The target is 8-oxo-dGTP diphosphatase from Gammaproteobacteria.

Target sequence: MRIPVAVGVVFNEHGQVLVAKRLAHQHQGDCWEFPGGKIEPHENEGQALRRELFEEVGIVVTHHEAWMKVDHDYDDKSVCLIVHKITGFSGEPVGCEGQEVKWVLPSALLSLPFPMANHRIVNALQSSLTSD

Starting nanobody, numbered sequentially like the target: EVQLVESGGGLVQAGGSLRLSCAASGSLFGIQVRGWYRQAPGKQRVVVASIDSDGDPLYSNSVKGRFTISRDNAKNTVYLQMNSLKPEDTAVYYCWLSFFTGREYWGQGTQVTVSS

Predicted complex (target, then binder):
């Protein structure tokens, strides 16, 4: 059974997306990622998104929409990334766990190291650049 | 067209408790979420706790297990019960709310000072 993981692609008013650098001690540490985490047994996708983004980057999600799913097998676990676009939020993002966070244009994501599962998300963001 | 009135701040010794209140008035139809931010000297303003229209609370990791957000919809009031206070909780605490339209309102802030 794949572990469901909620993933938030947060857009700002300039068309940039929010990325966070994984802490060195985590699985695939020092890669960049989109904020998110495991969906808990009593949560739906939206609840998990709101909780994880609140906890990790200190924003209050106010608008989100389902976008895509990415199934991926790691050596020690299998995940399903349930990806939402977040187009409404409050607060200024900050690395609440000490991680580095930044706003990056989608085109610049290609130059950052991401876990393999996130490559599908990065590539999908390149396709949407034509709908400015 | 919305006013937020904060109360309950003050000086307290480490290990103590305070209860913040934030009463909202005005055109209150369509509140999506409300909560508390804080700003320590020289730091960014950061979220502490929120409660949505379904009554589901969220907490920053630094306050989980010590702070409790709650609301009284009849009084349009949100509360922050702060227990086991630490010097690092010293900050100006801001009440905040957001509407489904995206409109946001902020209180003027109330000082909380935790002495060791």
């Amino acid at each position: 059974m794949r572990i469901p993981v909620a993933v938030g692609v947060v857009f700002n008013e300039h068309g940039q997306v929010l990325v966070a650098k994984r802490l060195a001690h985590q699985h695939q540490g020092d890669c960049w990622e989109f904020p998110g985490g495991k969906i808990e047994p009593h949560e739906n996708e939206g609840q998990a998104l709101r909780r994880e983004l609140f906890e990790e980057v200190g924003i209050v999600v106010t608008h989100h929409e389902a976008w895509m799913k990415v199934d991926h097998d790691y050596d020690d676990k299998s995940v399903c990334l349930i990806v939402h676009k977040i187009t409404g939020f409050s607060g200024e993002p900050v690395g609440c766990e000490g991680q580095e966070v930044k706003w990056v244009l989608p085109s610049a994501l290609l130059s950052l190291p991401f876990p393999m599962a996130n490559h599908r998300i990065v590539n999908a963001l390149q396709s949407s650049l034509t709908s400015d | 067209e919305v006013q937020l009135v904060e109360s309950g701040g003050g000086l307290v010794q480490a290990g103590g408790s305070l209860r913040l209140s934030c009463a909202a008035s005005g055109s209150l139809f369509g509140i999506q979420v409300r909560g508390w931010y804080r700003q320590a000297p020289g730091k960014q303003r950061v979220v502490v706790a929120s409660i949505d229209s379904d009554g589901d609370p969220l907490y920053s990791n630094s306050v989980k297990g010590r702070f409790t957000i709650s609301r009284d919809n009849a009084k349009n009031t949100v509360y922050l019960q702060m227990n086991s206070l630490k010097p690092e909780d010293t900050a100006v605490y801001y009440c905040w709310l957001s509407f489904f339209t995206g409109r946001e309102y902020w209180g003027q802030g109330t000082q909380v000072t935790v002495s060791s």

All structures and binding effects here are computed predictions, untested by experiment.

What does D56E do in the nanobody's CDR2?

The mutant ranks worse, so the starting design remains the current lead. D56 only grazes the target's Q47, and the longer glutamate holds no steady contact. The binder's L58 also loses its packing against target R50, so the extra length may unsettle this edge of the interface.

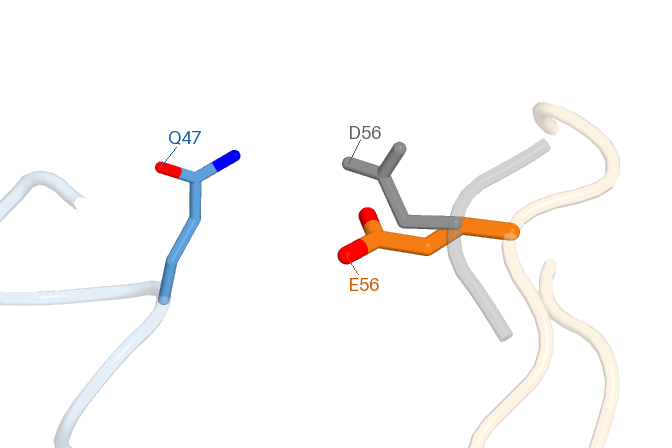
D56E beside target Q47, with the old side chain gray, the new one orange and target residues blue. Each close-up shows one of several predicted models, with close polar atoms joined by dashes; the text counts only contacts that most of the models share.

How does V33I fare in CDR1?

It is predicted to bind far more tightly and becomes the current lead. Valine packs against target V60, while isoleucine, one carbon larger, reaches R50 too. The binder's V47 gains packing on V60 and its W96 on T62, though E104 loses a hydrogen bond to target S90. A snugger nonpolar fit around V60 may explain the gain.

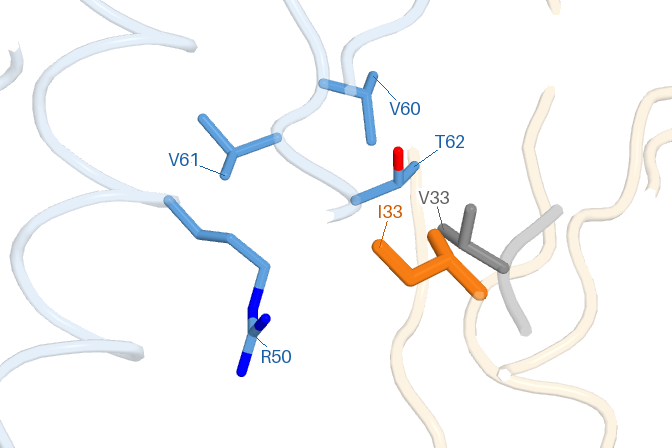
V33I with target R50, V60, V61 and T62.

What about G30N, also in CDR1?

The ranking is about the same, and the change is not kept. Neither glycine nor asparagine makes steady contact with the target, which may be why a small polar side chain is tolerated.

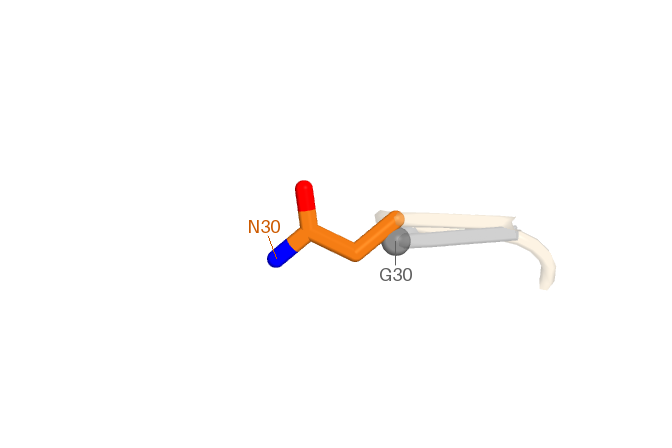
G30N, with no target residue close enough to draw.

What happens with I33T?

This mutant ranks far worse than the current lead. Threonine still meets target V60 but loses R50, and the binder's V47 and W96 lose their packing on V60 and T62, respectively. Added contacts from binder Y37 to target G91 and binder S50 to target F54 do not compensate. A smaller side chain bearing a hydroxyl probably suits this nonpolar spot poorly.

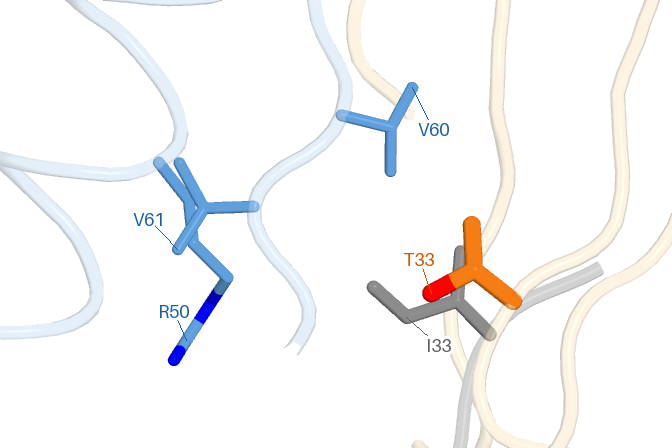
I33T with target R50, V60 and V61.

How does Y59F affect the design?

Binding is predicted to be weaker, so tyrosine stays. With or without its hydroxyl, this CDR2 ring only brushes target F54, and the binder's Y37 even gains a hydrogen bond to the backbone of target S90. The contacts do not explain the decline.

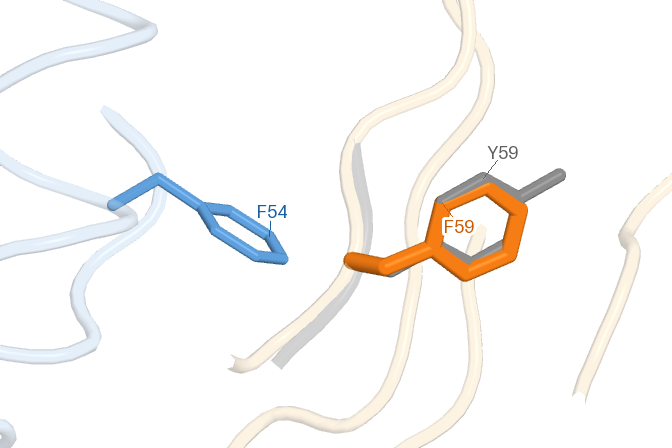
Y59F beside target F54.

What comes of S98R in CDR3?

It ranks far worse and is dropped. Serine makes only glancing contact with target T62, and with arginine the complex has no reliable modeled arrangement. The long, charged side chain may be hard to accommodate against the target's strand.

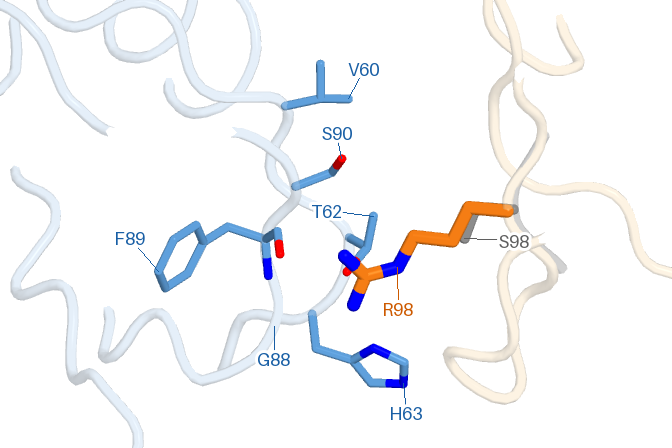
S98R laid onto the earlier design's pose, with target residues including V60, T62, H63 and S90.

And E104G, further along CDR3?

The mutant is predicted to bind far more weakly, leaving the current lead in place. E104 lies only lightly against target S90, and glycine has no steady contact. Meanwhile, binder Y37 gains packing on target G91 and binder W96 a hydrogen bond to S90. So slight a lost contact hardly explains the drop, but glycine's flexibility might loosen the loop.

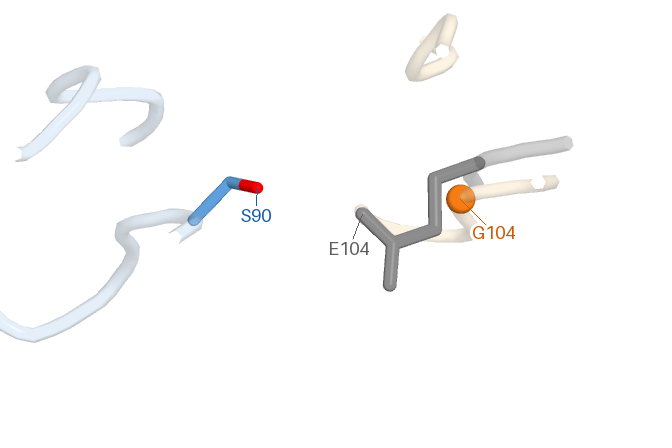
E104G beside target S90.

Where does D54H leave the design?

It ranks worse, and aspartate is retained. The binder's D54, in CDR2, skims target Q47, whereas histidine makes no lasting contact. As at position 56, the short acidic residue is favored, though such faint contacts say little about why.

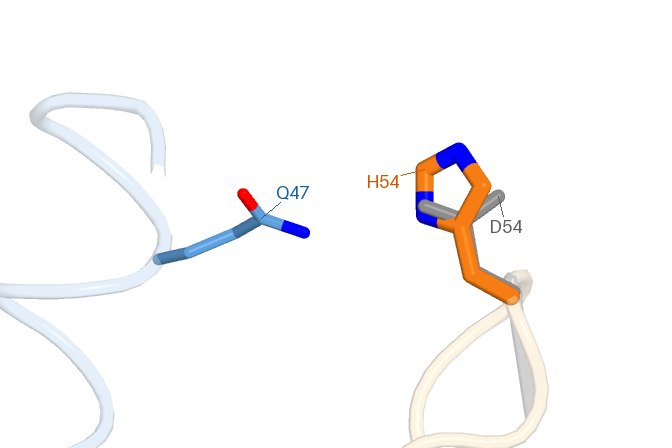
D54H beside target Q47.

What is the effect of S98I?

Predicted binding is tighter, and this mutant, which also carries V33I, becomes the current lead. Isoleucine packs against target T62, which serine hardly reached, while binder W96 gives up its own contact there. The binder's Y37, Q44 and S50 gain packing on target G91, V94 and F54, respectively. A compact, uncharged branch plausibly fits against threonine's methyl group in a way arginine cannot.

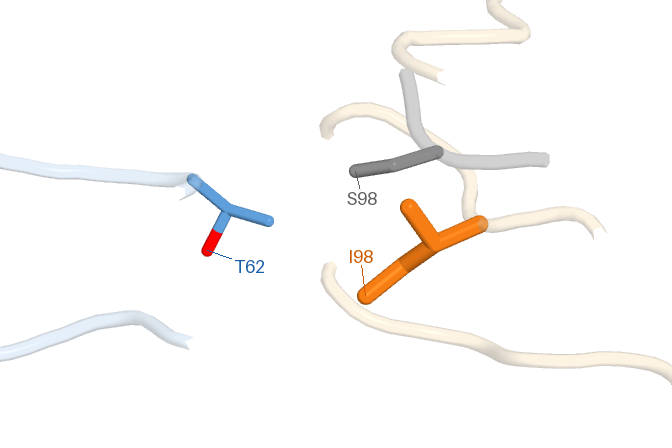
S98I beside target T62.

How does L58N turn out in CDR2?

This one ranks worse and is set aside. Leucine lies across R50, R51 and F54 on a target helix, but asparagine keeps only R51 and F54. Binder Q44 also loses target V94. A polar amide is probably a poorer partner for the aromatic ring and the arginines' carbon stems.

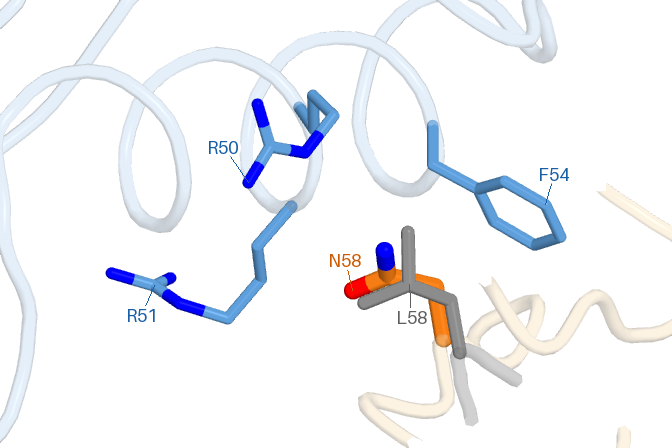
L58N with target R50, R51 and F54.

What does S50M do, at the start of CDR2?

The mutant ranks far worse, so serine stays. The binder's S50 packs against target F54, and with methionine the model finds no dependable way to seat the binder. Although methionine often pairs well with aromatic rings, there may be too little room here.

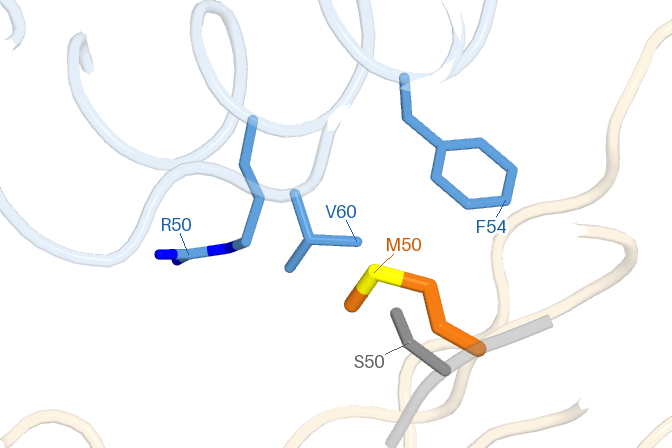
S50M laid onto the earlier design's pose, with target R50, F54 and V60.

How does L58M compare with the current lead?

It is predicted to bind far more weakly and is not adopted. Methionine touches the same target residues as leucine, R50, R51 and F54, although binder Q44 again loses target V94. The contacts leave the size of the drop unexplained. Since asparagine also falls short, leucine's branched shape may matter along with its nonpolar character.

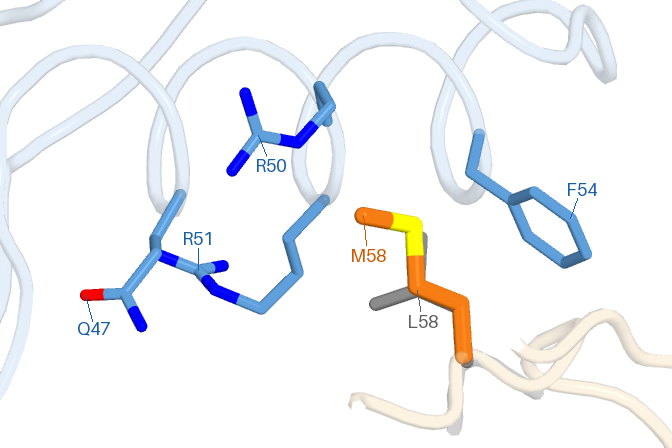
L58M with target Q47, R50, R51 and F54.

What follows from P57T in CDR2?

The mutant ranks better and takes over as the current lead, keeping V33I and S98I. Neither proline nor threonine steadily contacts the target, and binder Y37 loses its packing on target G91, so the contacts offer no explanation. Removing proline's backbone constraint might let the loop carrying L58 settle more comfortably.

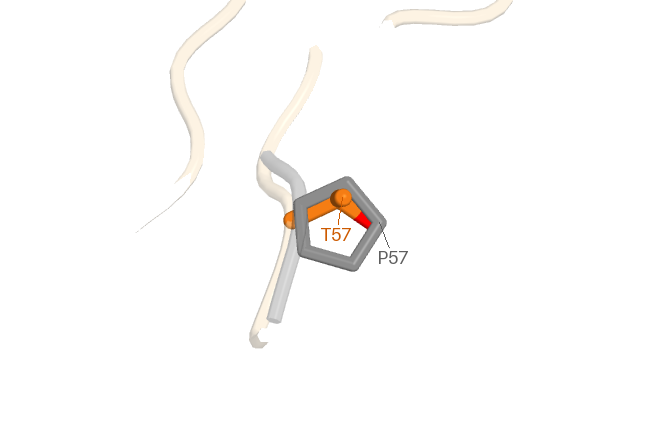
P57T, with no target residue close enough to draw.

What happens when I33V restores the starting residue?

Predicted binding is essentially unchanged, and isoleucine is kept. In the current lead, I33 packs only against target V60, as does valine. Isoleucine's earlier advantage thus seems to depend on its surroundings, fading once S98I and P57T are present.

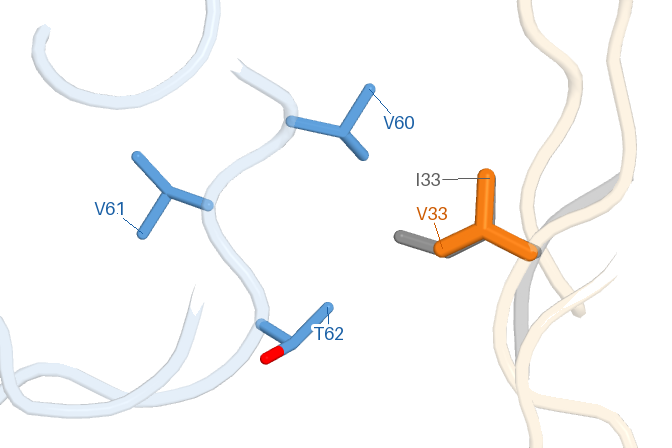
I33V with target V60, V61 and T62.

What does W96A do at the base of CDR3?

It ranks far worse and is discarded. Tryptophan packs against target V60 and S90, and with alanine no trustworthy placement of the binder emerges. A lone methyl group probably cannot replace the broad surface of that ring.

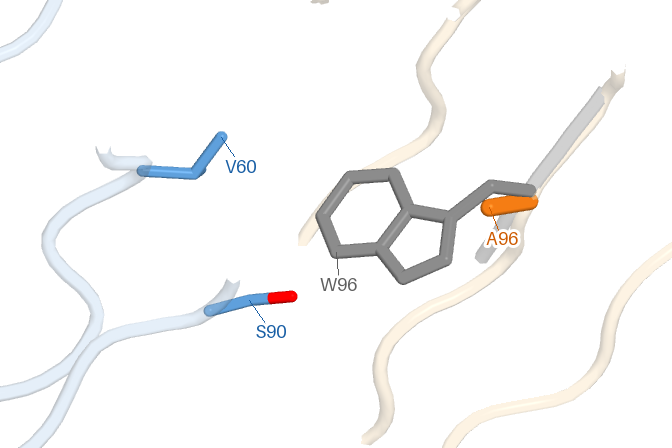
W96A laid onto the earlier design's pose, with target V60 and S90.

The best design overall carries V33I, P57T and S98I. It ranks far better than the start, and its interface is predicted with confidence.

Final sequence: EVQLVESGGGLVQAGGSLRLSCAASGSLFGIQIRGWYRQAPGKQRVVVASIDSDGDTLYSNSVKGRFTISRDNAKNTVYLQMNSLKPEDTAVYYCWLIFFTGREYWGQGTQVTVSS

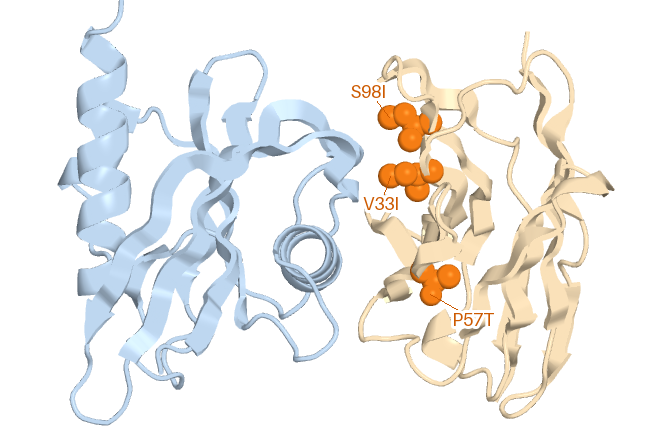
The whole final complex, with the target pale blue, the binder pale orange and side chains that differ from the start as orange spheres.

What does this target want from a binder?

The predictions favor closely fitted nonpolar contacts around its F54, V60 and T62. On the binder, that means isoleucine or, in the final setting, valine at 33 against V60, the large W96 across V60 and S90, and isoleucine at 98 against T62. The target's helix is best served by leucine at 58 and a small serine at 50, while framework V47 spans target F54, G58 and V60.

Polar contacts complete the modeled interface. Binder Q32 hydrogen-bonds to the backbone of target T62, Y37 and E104 hydrogen-bond to target S90, and K64 forms a salt bridge with target E55. Of these binder residues, only E104 is varied.

The predictions argue against threonine at 33, methionine at 50 or 58, asparagine at 58, arginine at 98, and stripping the side chain from 96 or 104. They also favor keeping the binder's D54, D56 and Y59 and placing threonine at 57, so residues with little or no target contact still deserve care.